The target is a carboxypeptidase regulatory-like domain-containing protein from Bacteroidales, and the sequence used here may be one domain of it. The binder is a nanobody, a single antibody domain of 120 residues, numbered here sequentially along the chain. All structures and all changes in binding described below are computed, not measured, so whether any of these designs binds in reality is unknown.

Target sequence: MKTSKLFTAFLAILGFQTQSCTEVEEAPDEYGCPYTTFKTNGTVQDENGNKIKGAEVNVNINVIIEREDSTGATHNDTIGQFNKASVSDKKGNYEVAMRGDGYGKFYYEVITNKDGYEPDTIRKEVQSKDLEHLKEGTWGTILKNKIDIVLKKK

Starting design: DVQLVESGGGLVQAGGSLGLSCAASGTIPSNSLVGWYRQAPGKQREMVATSLSGGRLNYADSAKGRFTISRDNAKNTVYLQMNSLKPEDTAVYYCNYLKFLTRTRGKDYWGQGTQVTVSS

The two are predicted to dock like this:
């Protein structure tokens, strides 16, 4: 059993309903609403394995769900778009973390830029089951995707 | 079936603000995905903003920093506050409720739409 299922069942046993998770700009994660964090990390190197500092790594995640209309016909649709960037450090490491959703299929697009190098684009489709699951506090699940990047000099 | 009714649309000058409301006839579970979509003439319906339980909000790039989605579960009502409106925001705005059937599949419920027109 995943930890998030246990916590959800615990809340139900105590008579908590899912009715109280606020929809305001600030997430209510400190008061017991289960949540998901997308974490993307890895290294940026050149073709010779040298670490690259100062590369801007832009992570785009489109969340796709199969939607059923009133006639029973289905189509795929984007229900969430998440975008955040970070900059690789002196060891070539980068990490992008952003609050996300546990529903849907995840289409990653990772675009990396550094002066003197050709831009790099990596595209991946994954589901929750394909990613590493880590705990974040009592209520959080981290969906971790390791993506290593190799830049080519212009 | 849940019925969704939008209100608050109208004509507004560029740079102005407008608040949309969506009333639901039945209970919308707090763990459901609710959202606002829009469709301009000759264009496909596009996501504007969505809200999922756990407090996660998502906005289209065109709406970020200008629009705010919120919901009041006690009133079964979803809101969209639109600021700094531009002529390209002109569209019919639809309220949406997505009922999850599985983790990757859902069933849509749509409102009738409310017209927003932004004049220069």
């Amino acid at each position: 059993m995943k930890t998030s299922k246990l916590f959800t069942a615990f809340l139900a046993i105590l008579g908590f309903q899912t009715q109280s998770c606020t929809e305001v700009e600030e997430a209510p994660d400190e008061y017991g609403c289960p949540y998901t964090t997308f974490k993307t990390n890895g290294t940026v190197q050149d073709e010779n394995g040298n670490k690259i500092k100062g590369a801007e790594v832009n992570v785009n995640i489109n969340v796709i769900i199969e939607r059923e209309d009133s006639t029973g016909a289905t189509h795929n649709d984007t229900i969430g778009q998440f975008n955040k960037a970070s900059v690789s450090d002196k060891k070539g490491n980068y990490e992008v973390a952003m609050r996300g959703d546990g529903y849907g299929k995840f289409y990653y697009e990772v675009i990396t830029n550094k002066d003197g190098y050709e831009p790099d684009t990596i595209r991946k489709e994954v589901q929750s089951k394909d990613l590493e699951h880590l705990k974040e506090g009592t209520w959080g699940t981290i969906l971790k995707n390791k993506i290593d990047i190799v830049l080519k000099k212009k | 079936d849940v019925q969704l009714v939008e209100s608050g649309g109208g004509l507004v000058q560029a740079g102005g603000s407008l608040g949309l409301s969506c009333a639901a006839s039945g209970t919308i579970p707090s763990n459901s995905l609710v959202g606002w979509y829009r469709q301009a003439p000759g264009k496909q319906r596009e996501m504007v903003a969505t809200s999922l339980s756990g407090g996660r909000l998502n906005y289209a790039d065109s709406a970020k920093g200008r629009f705010t989605i919120s919901r009041d579960n006690a009133k079964n009502t979803v809101y969209l506050q639109m600021n700094s409106l531009k002529p390209e925001d002109t569209a019919v705005y639809y309220c949406n409720y997505l009922k999850f059937l599985t983790r990757t599949r859902g069933k849509d419920y749509w409102g009738q739409g409310t017209q927003v027109t932004v004049s220069s």

In its modelled pose, the starting nanobody leans mostly on CDR3. Arg105 of the binder forms salt bridges with target Glu66 and Glu68, and binder Asp108 pairs with the oppositely charged target Arg67. Between them, binder Gly106 makes backbone-to-backbone hydrogen bonds with target Glu66 and Glu68, so this stretch of CDR3 runs along a target strand. Binder Asn96 and the framework residue Tyr37 also hydrogen-bond to target Arg67. Leu98 and Phe100 supply greasy contact, both against target Ile65, with Phe100 also touching target Tyr103. At the edge, Thr104 bonds through its backbone to target Glu66. The other loops add less: Leu33 in CDR1 rests on target Ile79, Leu52 in CDR2 on target Asp101, and Arg56 in CDR2 lies against target Phe82 while its side chain hydrogen-bonds to the backbone of target Arg99. This design is the first template.

The first mutant is Y59W + R105N. It ranks far worse than the template, which is kept. Tyr59, in CDR2, has no lasting contact with the target, whereas Arg105 holds both target Glu66 and Glu68. The model does not settle on a reliable placement for the mutant, so its new contacts cannot be read. A likely factor is that asparagine carries no charge and cannot replace the salt bridges, though the tryptophan may contribute too.

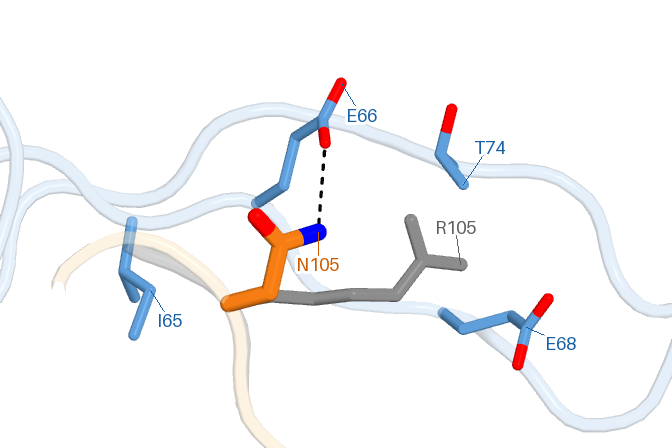
Close-up of R105N, with the old side chain in gray, the new one in orange and target residues including Ile65, Glu66 and Glu68 in blue. In every panel, a dashed line is a polar contact in that particular model; only those that persist from model to model count as bonds in the text.

Next comes L101G + R103Q + R105K, three mutations within CDR3. Predicted binding is reduced, and the template stays. In the template, Leu101 only grazes target Glu68, Arg103 hydrogen-bonds to the backbone of target Gly102 and pairs backbone to backbone with target Gly104, and Arg105 makes its two salt bridges. Lysine keeps the positive charge at 105, so loss of charge there cannot be the explanation. With no dependable pose for the mutant, the contacts do not show which mutation matters.

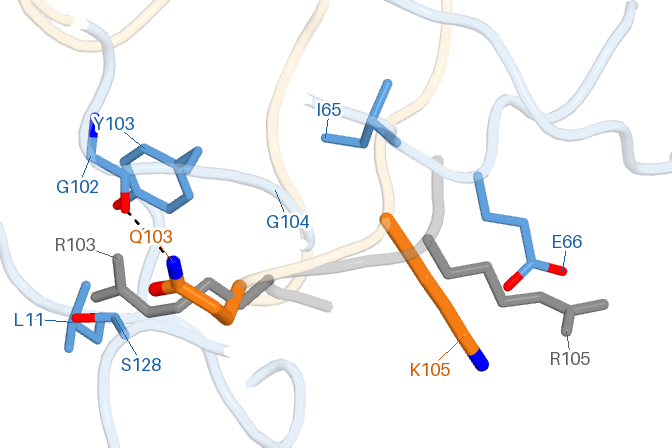
Close-up of R103Q and R105K beside target Glu66, Gly102, Tyr103 and Gly104.

The mutant F100D + K107Y also changes CDR3. It ranks worse than the template and is set aside. Phe100 sits against target Ile65 and Tyr103, while Lys107 makes only slight contact with target Glu68. The new arrangement is not predicted reliably. One plausible reason for the drop is that aspartate puts a charge where an aromatic ring met a greasy surface, but K107Y is not tested separately.

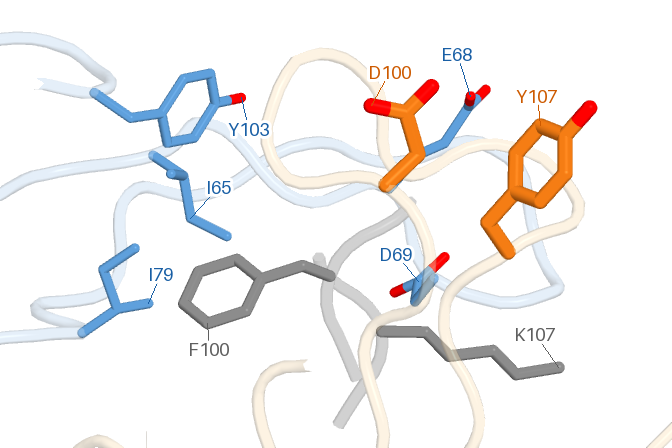
Close-up of F100D and K107Y near target Ile65, Glu68 and Tyr103.

R56E + N96Y pairs a CDR2 mutation with one in CDR3. Predicted binding is reduced, so the template is unchanged. Arg56 touches target Phe82 and reaches the backbone of target Arg99, and Asn96 hydrogen-bonds to target Arg67. Neither replacement has a trustworthy modelled position. Glutamate reverses the charge at 56 in a neighbourhood that includes the acidic target Asp101, which may be unfavorable; the share owed to N96Y is unknown.

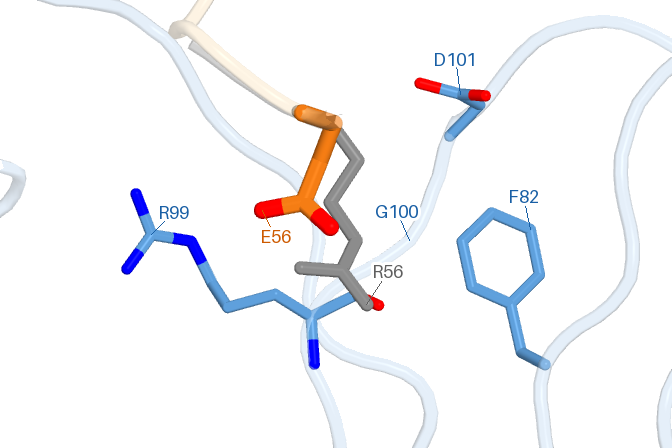
Close-up of R56E near target Phe82, Arg99, Gly100 and Asp101.

L33A + L52P + T104A touches all three CDRs. This mutant ranks far worse, and the template is retained. Leu33 rests on target Ile79, Leu52 on target Asp101, and Thr104 on target Gly104, with a backbone pairing to target Glu66. No reliable pose emerges. Alanine is smaller than either leucine or threonine and offers less surface for contact, which may be part of the cause, but the three mutations cannot be separated.

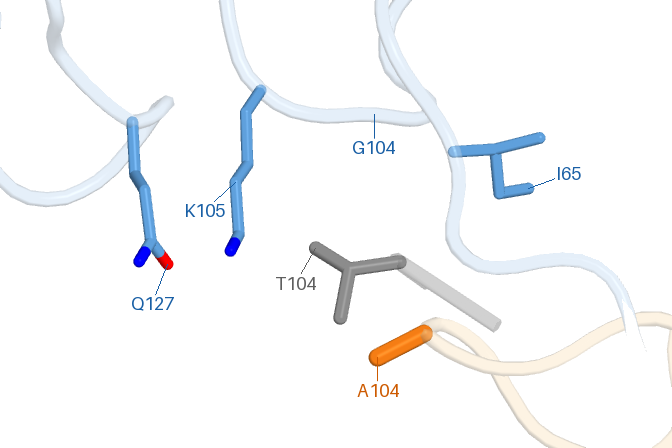
Close-up of T104A, laid onto the earlier design's pose, near target Ile65, Gly104, Lys105 and Gln127.

In N96T + T104K + K107Y, all three mutations lie in CDR3. Predicted binding is much reduced, and the template does not change. Asn96 gives up its place beside target Arg67, Thr104 its place beside target Gly104, and Lys107 its slight contact with target Glu68. What replaces these contacts is uncertain, because the model offers no firm pose. Lysine swaps a small neutral side chain at 104 for a long charged one, a possible source of trouble, though not one isolated here.

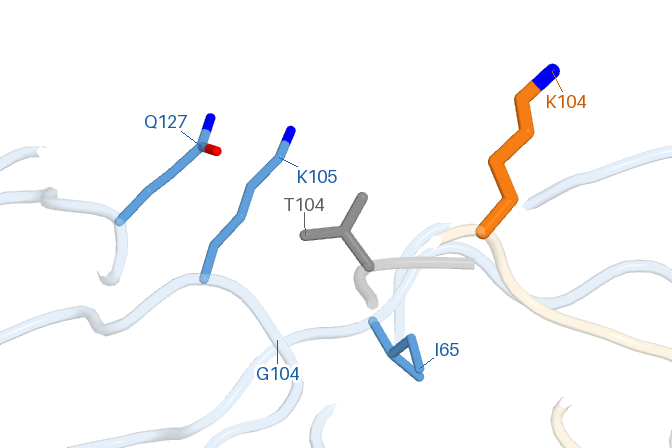
Close-up of T104K, laid onto the earlier design's pose, near target Ile65, Gly104, Lys105 and Gln127.

The mutant R56N + R103P + K107L combines one CDR2 mutation with two in CDR3. Predicted binding is improved, and this mutant becomes the template. The binder shifts on the target. Asn56 still touches target Phe82, and now its side chain hydrogen-bonds to target Asp101 and to the backbone of target Gly100. Pro103 loses the arginine side chain's bond to target Gly102 but keeps the backbone pairing with target Gly104. Leu107 lies more fully against target Glu68 than lysine did, and the unchanged Thr104 gains contact with target Gln127. The gain belongs to the set: no single mutation can claim it.

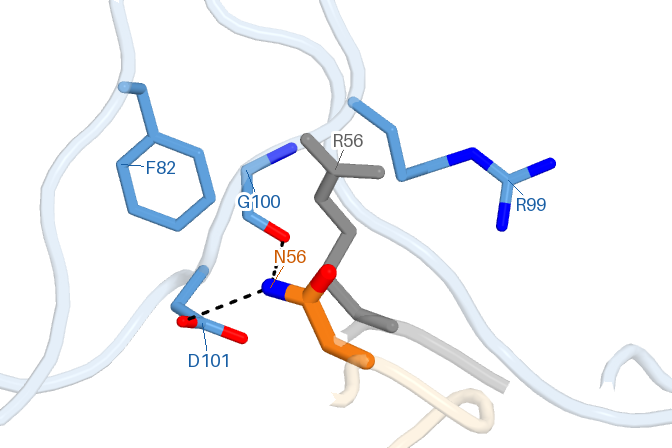
Close-up of R56N near target Phe82, Arg99, Gly100 and Asp101.

On this new template, F100I + T104D is tried. It ranks far worse, so the template stands. Phe100 still touches target Ile65 and Tyr103, and Thr104 now touches target Gly104, Lys105 and Gln127 besides its backbone bond to target Glu66. The mutant's pose is not dependable. Isoleucine is greasy but not aromatic, and aspartate brings a charge to 104; either could plausibly hurt, and the pair does not say which does.

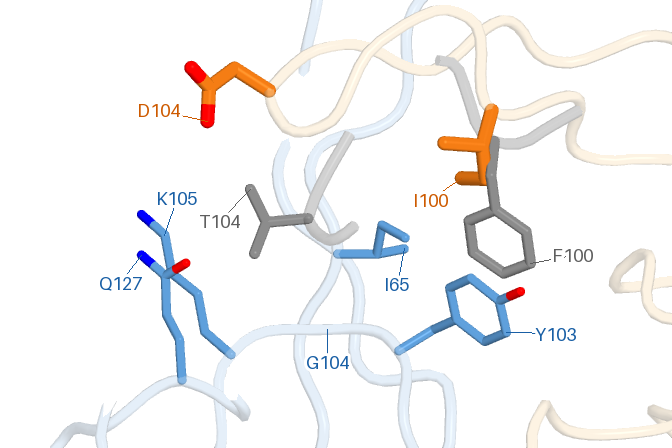
Close-up of T104D and F100I, laid onto the earlier design's pose, near target Ile65, Tyr103, Gly104, Lys105 and Gln127.

L107P + D108N changes two neighbors in CDR3. Predicted binding is much reduced, and the template is kept. Leu107 lies against target Glu68, and Asp108 forms a salt bridge with target Arg67 plus a backbone pairing with target Glu68. The model gives no clear replacement for these contacts. Asparagine is close to aspartate in size but has no charge, so loss of the salt bridge is a reasonable suspect, alongside the proline.

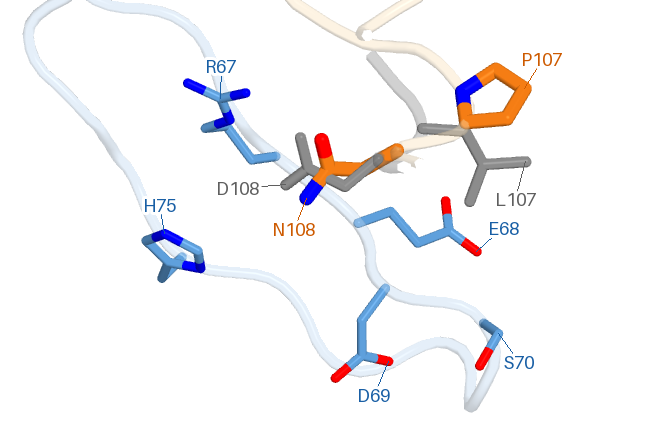
Close-up of D108N and L107P, laid onto the earlier design's pose, near target Arg67, Glu68 and Asp69.

N31D + T104V joins a CDR1 mutation to one in CDR3. The mutant ranks better and becomes the new template. In the shifted pose Asn31 already hydrogen-bonds to target Tyr103; Asp31 keeps that bond and adds contact with the ring. Val104 retains every contact of threonine: the backbone bond to target Glu66 and the touch on target Gly104, Lys105 and Gln127. Valine is about threonine's size but less polar, which may suit this packed spot. How much each mutation contributes is not resolved.

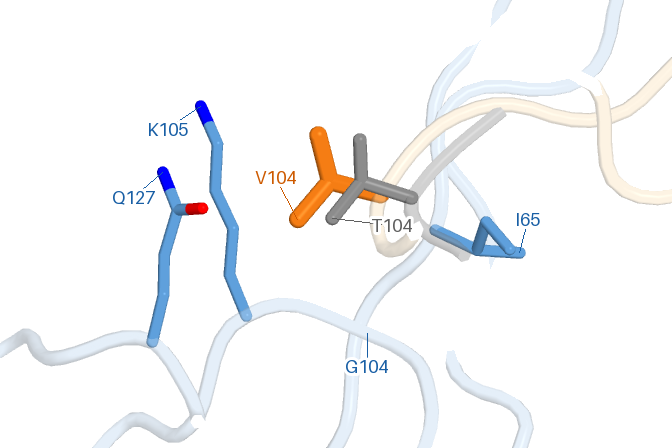
Close-up of T104V near target Ile65, Gly104, Lys105 and Gln127.

V104Q + L107N makes two greasy CDR3 positions polar. Predicted binding falls sharply, and the template remains. Val104 sits against target Gly104, Lys105 and Gln127, and Leu107 against target Glu68; the mutant has no well-defined pose to compare. Both new side chains are more polar than those they replace, which may weaken packing, but the two effects are combined.

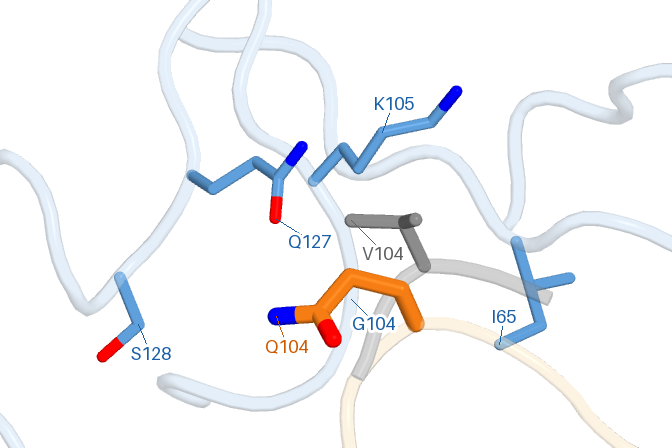
Close-up of V104Q near target Ile65, Gly104, Lys105, Gln127 and Ser128.

L52F + S53F places two aromatic rings side by side in CDR2. The mutant ranks worse, and the template is not replaced. Here the pose can be read. Phe52 still rests on target Asp101, as leucine did, while Phe53, where serine had no steady contact, now meets target Cys21, Cys33 and Pro34. The interface therefore appears to gain contact, and the listed contacts do not explain the poorer ranking. Extra contact is not always a gain.

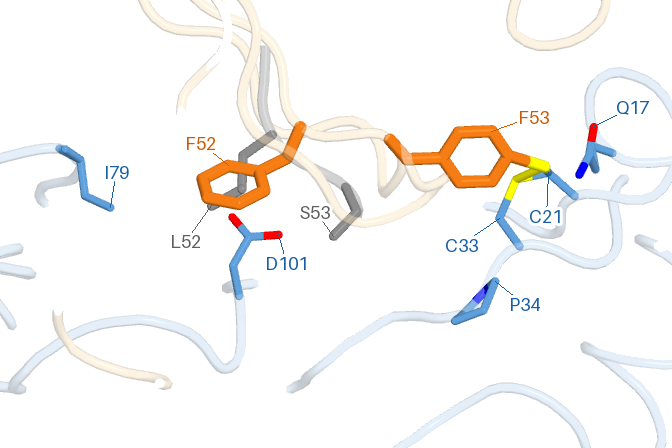
Close-up of S53F and L52F, with the old binder laid onto the new pose, near target Cys21, Cys33, Pro34 and Asp101.

S53G + N56R returns arginine to position 56, now in the altered setting. Predicted binding is improved, and the mutant is carried forward as the template. The pose shifts again. Asn56 had bonded to target Asp101 and the backbone of target Gly100; Arg56 instead forms a salt bridge with target Asp101, reaches the backbone of target Ile79 and touches target Glu23 and Phe82. Its own backbone also bonds to target Glu23. Nearby, Gly55 pairs backbone to backbone with target Glu23, and Leu57 leans on the same residue. Gly53, like serine, has no steady contact. Arginine's positive charge suits acidic Asp101, a likely part of the gain, though S53G came with it.

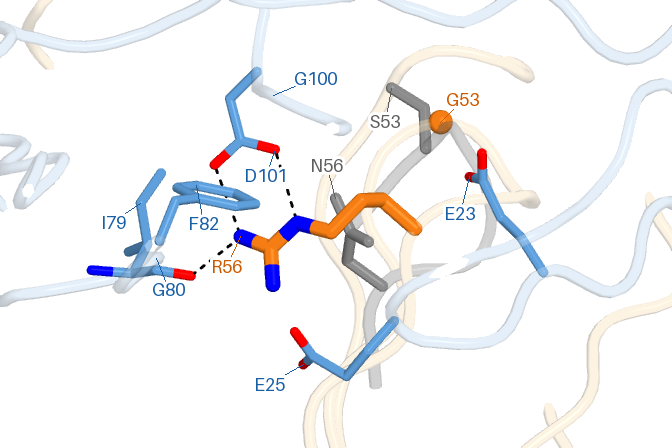
Close-up of N56R and S53G near target Glu23, Ile79, Phe82, Gly100 and Asp101.

L107V + D108Y revisits the neighboring CDR3 pair. It ranks far worse than the template, which is retained. Leu107 contacts target Glu68 and Asp108 is bound to target Arg67; neither new residue is placed reliably. Tyrosine lacks aspartate's negative charge and cannot form that salt bridge, a probable cost, while the effect of the smaller valine remains unseparated.

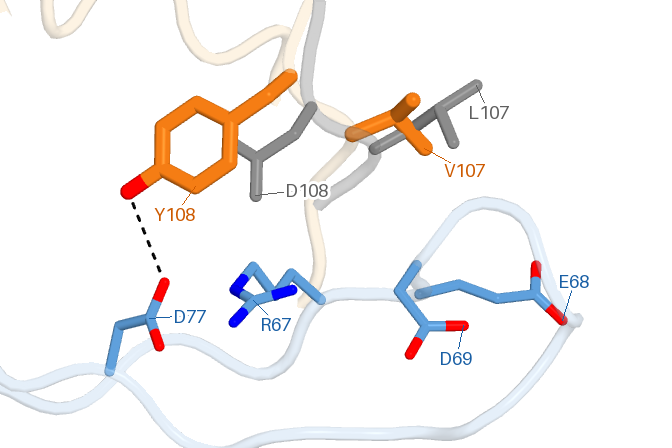
Close-up of D108Y and L107V near target Arg67, Glu68, Asp69 and Asp77.

D31R + F100Y + R105F spans CDR1 and CDR3. Predicted binding is much reduced, leaving the template in place. Asp31 hydrogen-bonds to target Tyr103, Phe100 touches target Ile65 and Tyr103, and Arg105 grips target Glu66 and Glu68. The model finds no settled pose for the mutant. Phenylalanine has no charge with which to answer the two glutamates, so position 105 is a natural suspect, but three mutations share the result.

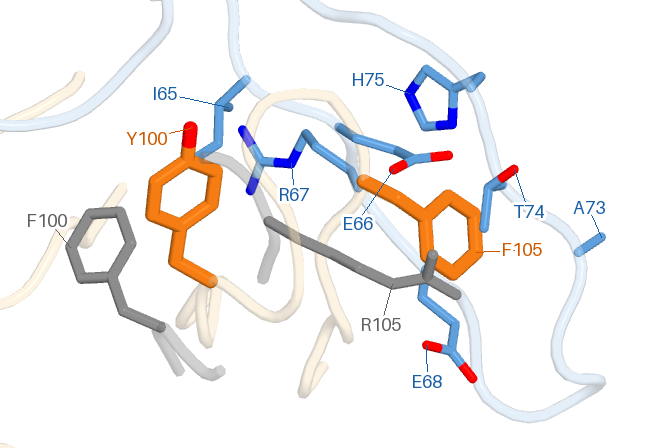
Close-up of F100Y and R105F, laid onto the earlier design's pose, near target Ile65, Glu66, Arg67 and Glu68.

F100L + R105G alters two CDR3 contact residues. The mutant ranks far worse, and the template is unchanged. Phe100 covers target Ile65 and Tyr103, while Arg105 supplies the salt bridges to target Glu66 and Glu68. Again the mutant's contacts are unresolved. Glycine has no side chain to form those salt bridges, which probably matters; leucine stays greasy but lacks the aromatic ring, and its effect is not isolated.

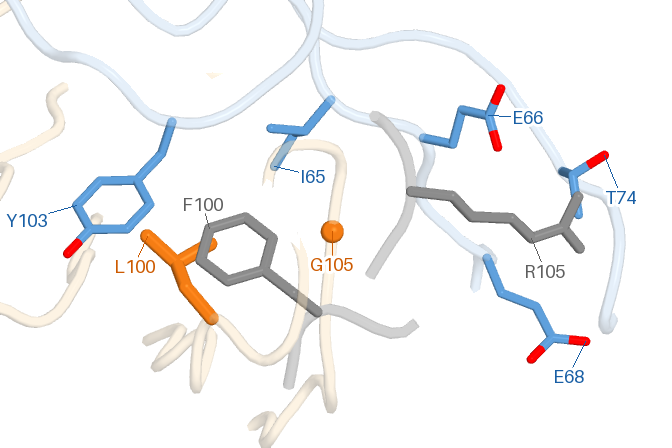
Close-up of R105G and F100L near target Ile65, Glu66, Glu68 and Tyr103.

The best design overall is therefore the S53G + N56R mutant. Relative to the start it carries N31D, S53G, R103P, T104V and K107L, with position 56 back to arginine. It ranks far better than the starting design, although its modelled interface is only moderately confident.

Final design: DVQLVESGGGLVQAGGSLGLSCAASGTIPSDSLVGWYRQAPGKQREMVATSLGGGRLNYADSAKGRFTISRDNAKNTVYLQMNSLKPEDTAVYYCNYLKFLTPVRGLDYWGQGTQVTVSS

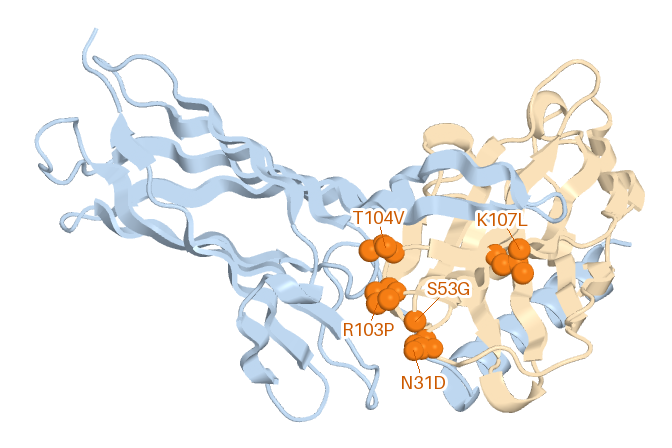
The whole final complex, with the target in pale blue, the binder in pale orange and the side chains that differ from the start as orange spheres.

What this target wants, as far as the predictions go, is a CDR3 whose charges match its strand. They favor arginine at 105, facing target Glu66 and Glu68: asparagine, lysine, phenylalanine and glycine all appear only in mutants that rank worse. They favor aspartate at 108, facing target Arg67, where asparagine and tyrosine fare no better. Because each of these mutations had company, the lesson is strong in pattern but not proven position by position.

Between and beside the charges, the predictions favor snug, greasy side chains. Phenylalanine at 100 outlasts aspartate, isoleucine, tyrosine and leucine. Valine at 104 is carried forward, whereas alanine, lysine, aspartate and glutamine are not. Leucine at 107 is kept over proline, asparagine and valine. Leu98, against target Ile65 and Arg67, is never varied, so its importance is only suggested by its contacts. Asn96, bonded to target Arg67, is better left alone than changed to tyrosine or threonine, again with the caveat of accompanying mutations.

At the edge, the predictions favor arginine at 56 in the final pose, where it meets target Asp101, and aspartate at 31 beside target Tyr103. Leucine at 52 is kept over proline and phenylalanine, and glycine at 53 over phenylalanine. The things to avoid are removing or reversing a charge that has a partner, putting polar or charged groups into the greasy contacts of CDR3, and adding bulk in CDR2 merely to gain contact. Position 56 adds a last caution: asparagine and arginine each arrive in an improved mutant, in different poses, so a side chain is best judged in the pose it actually occupies.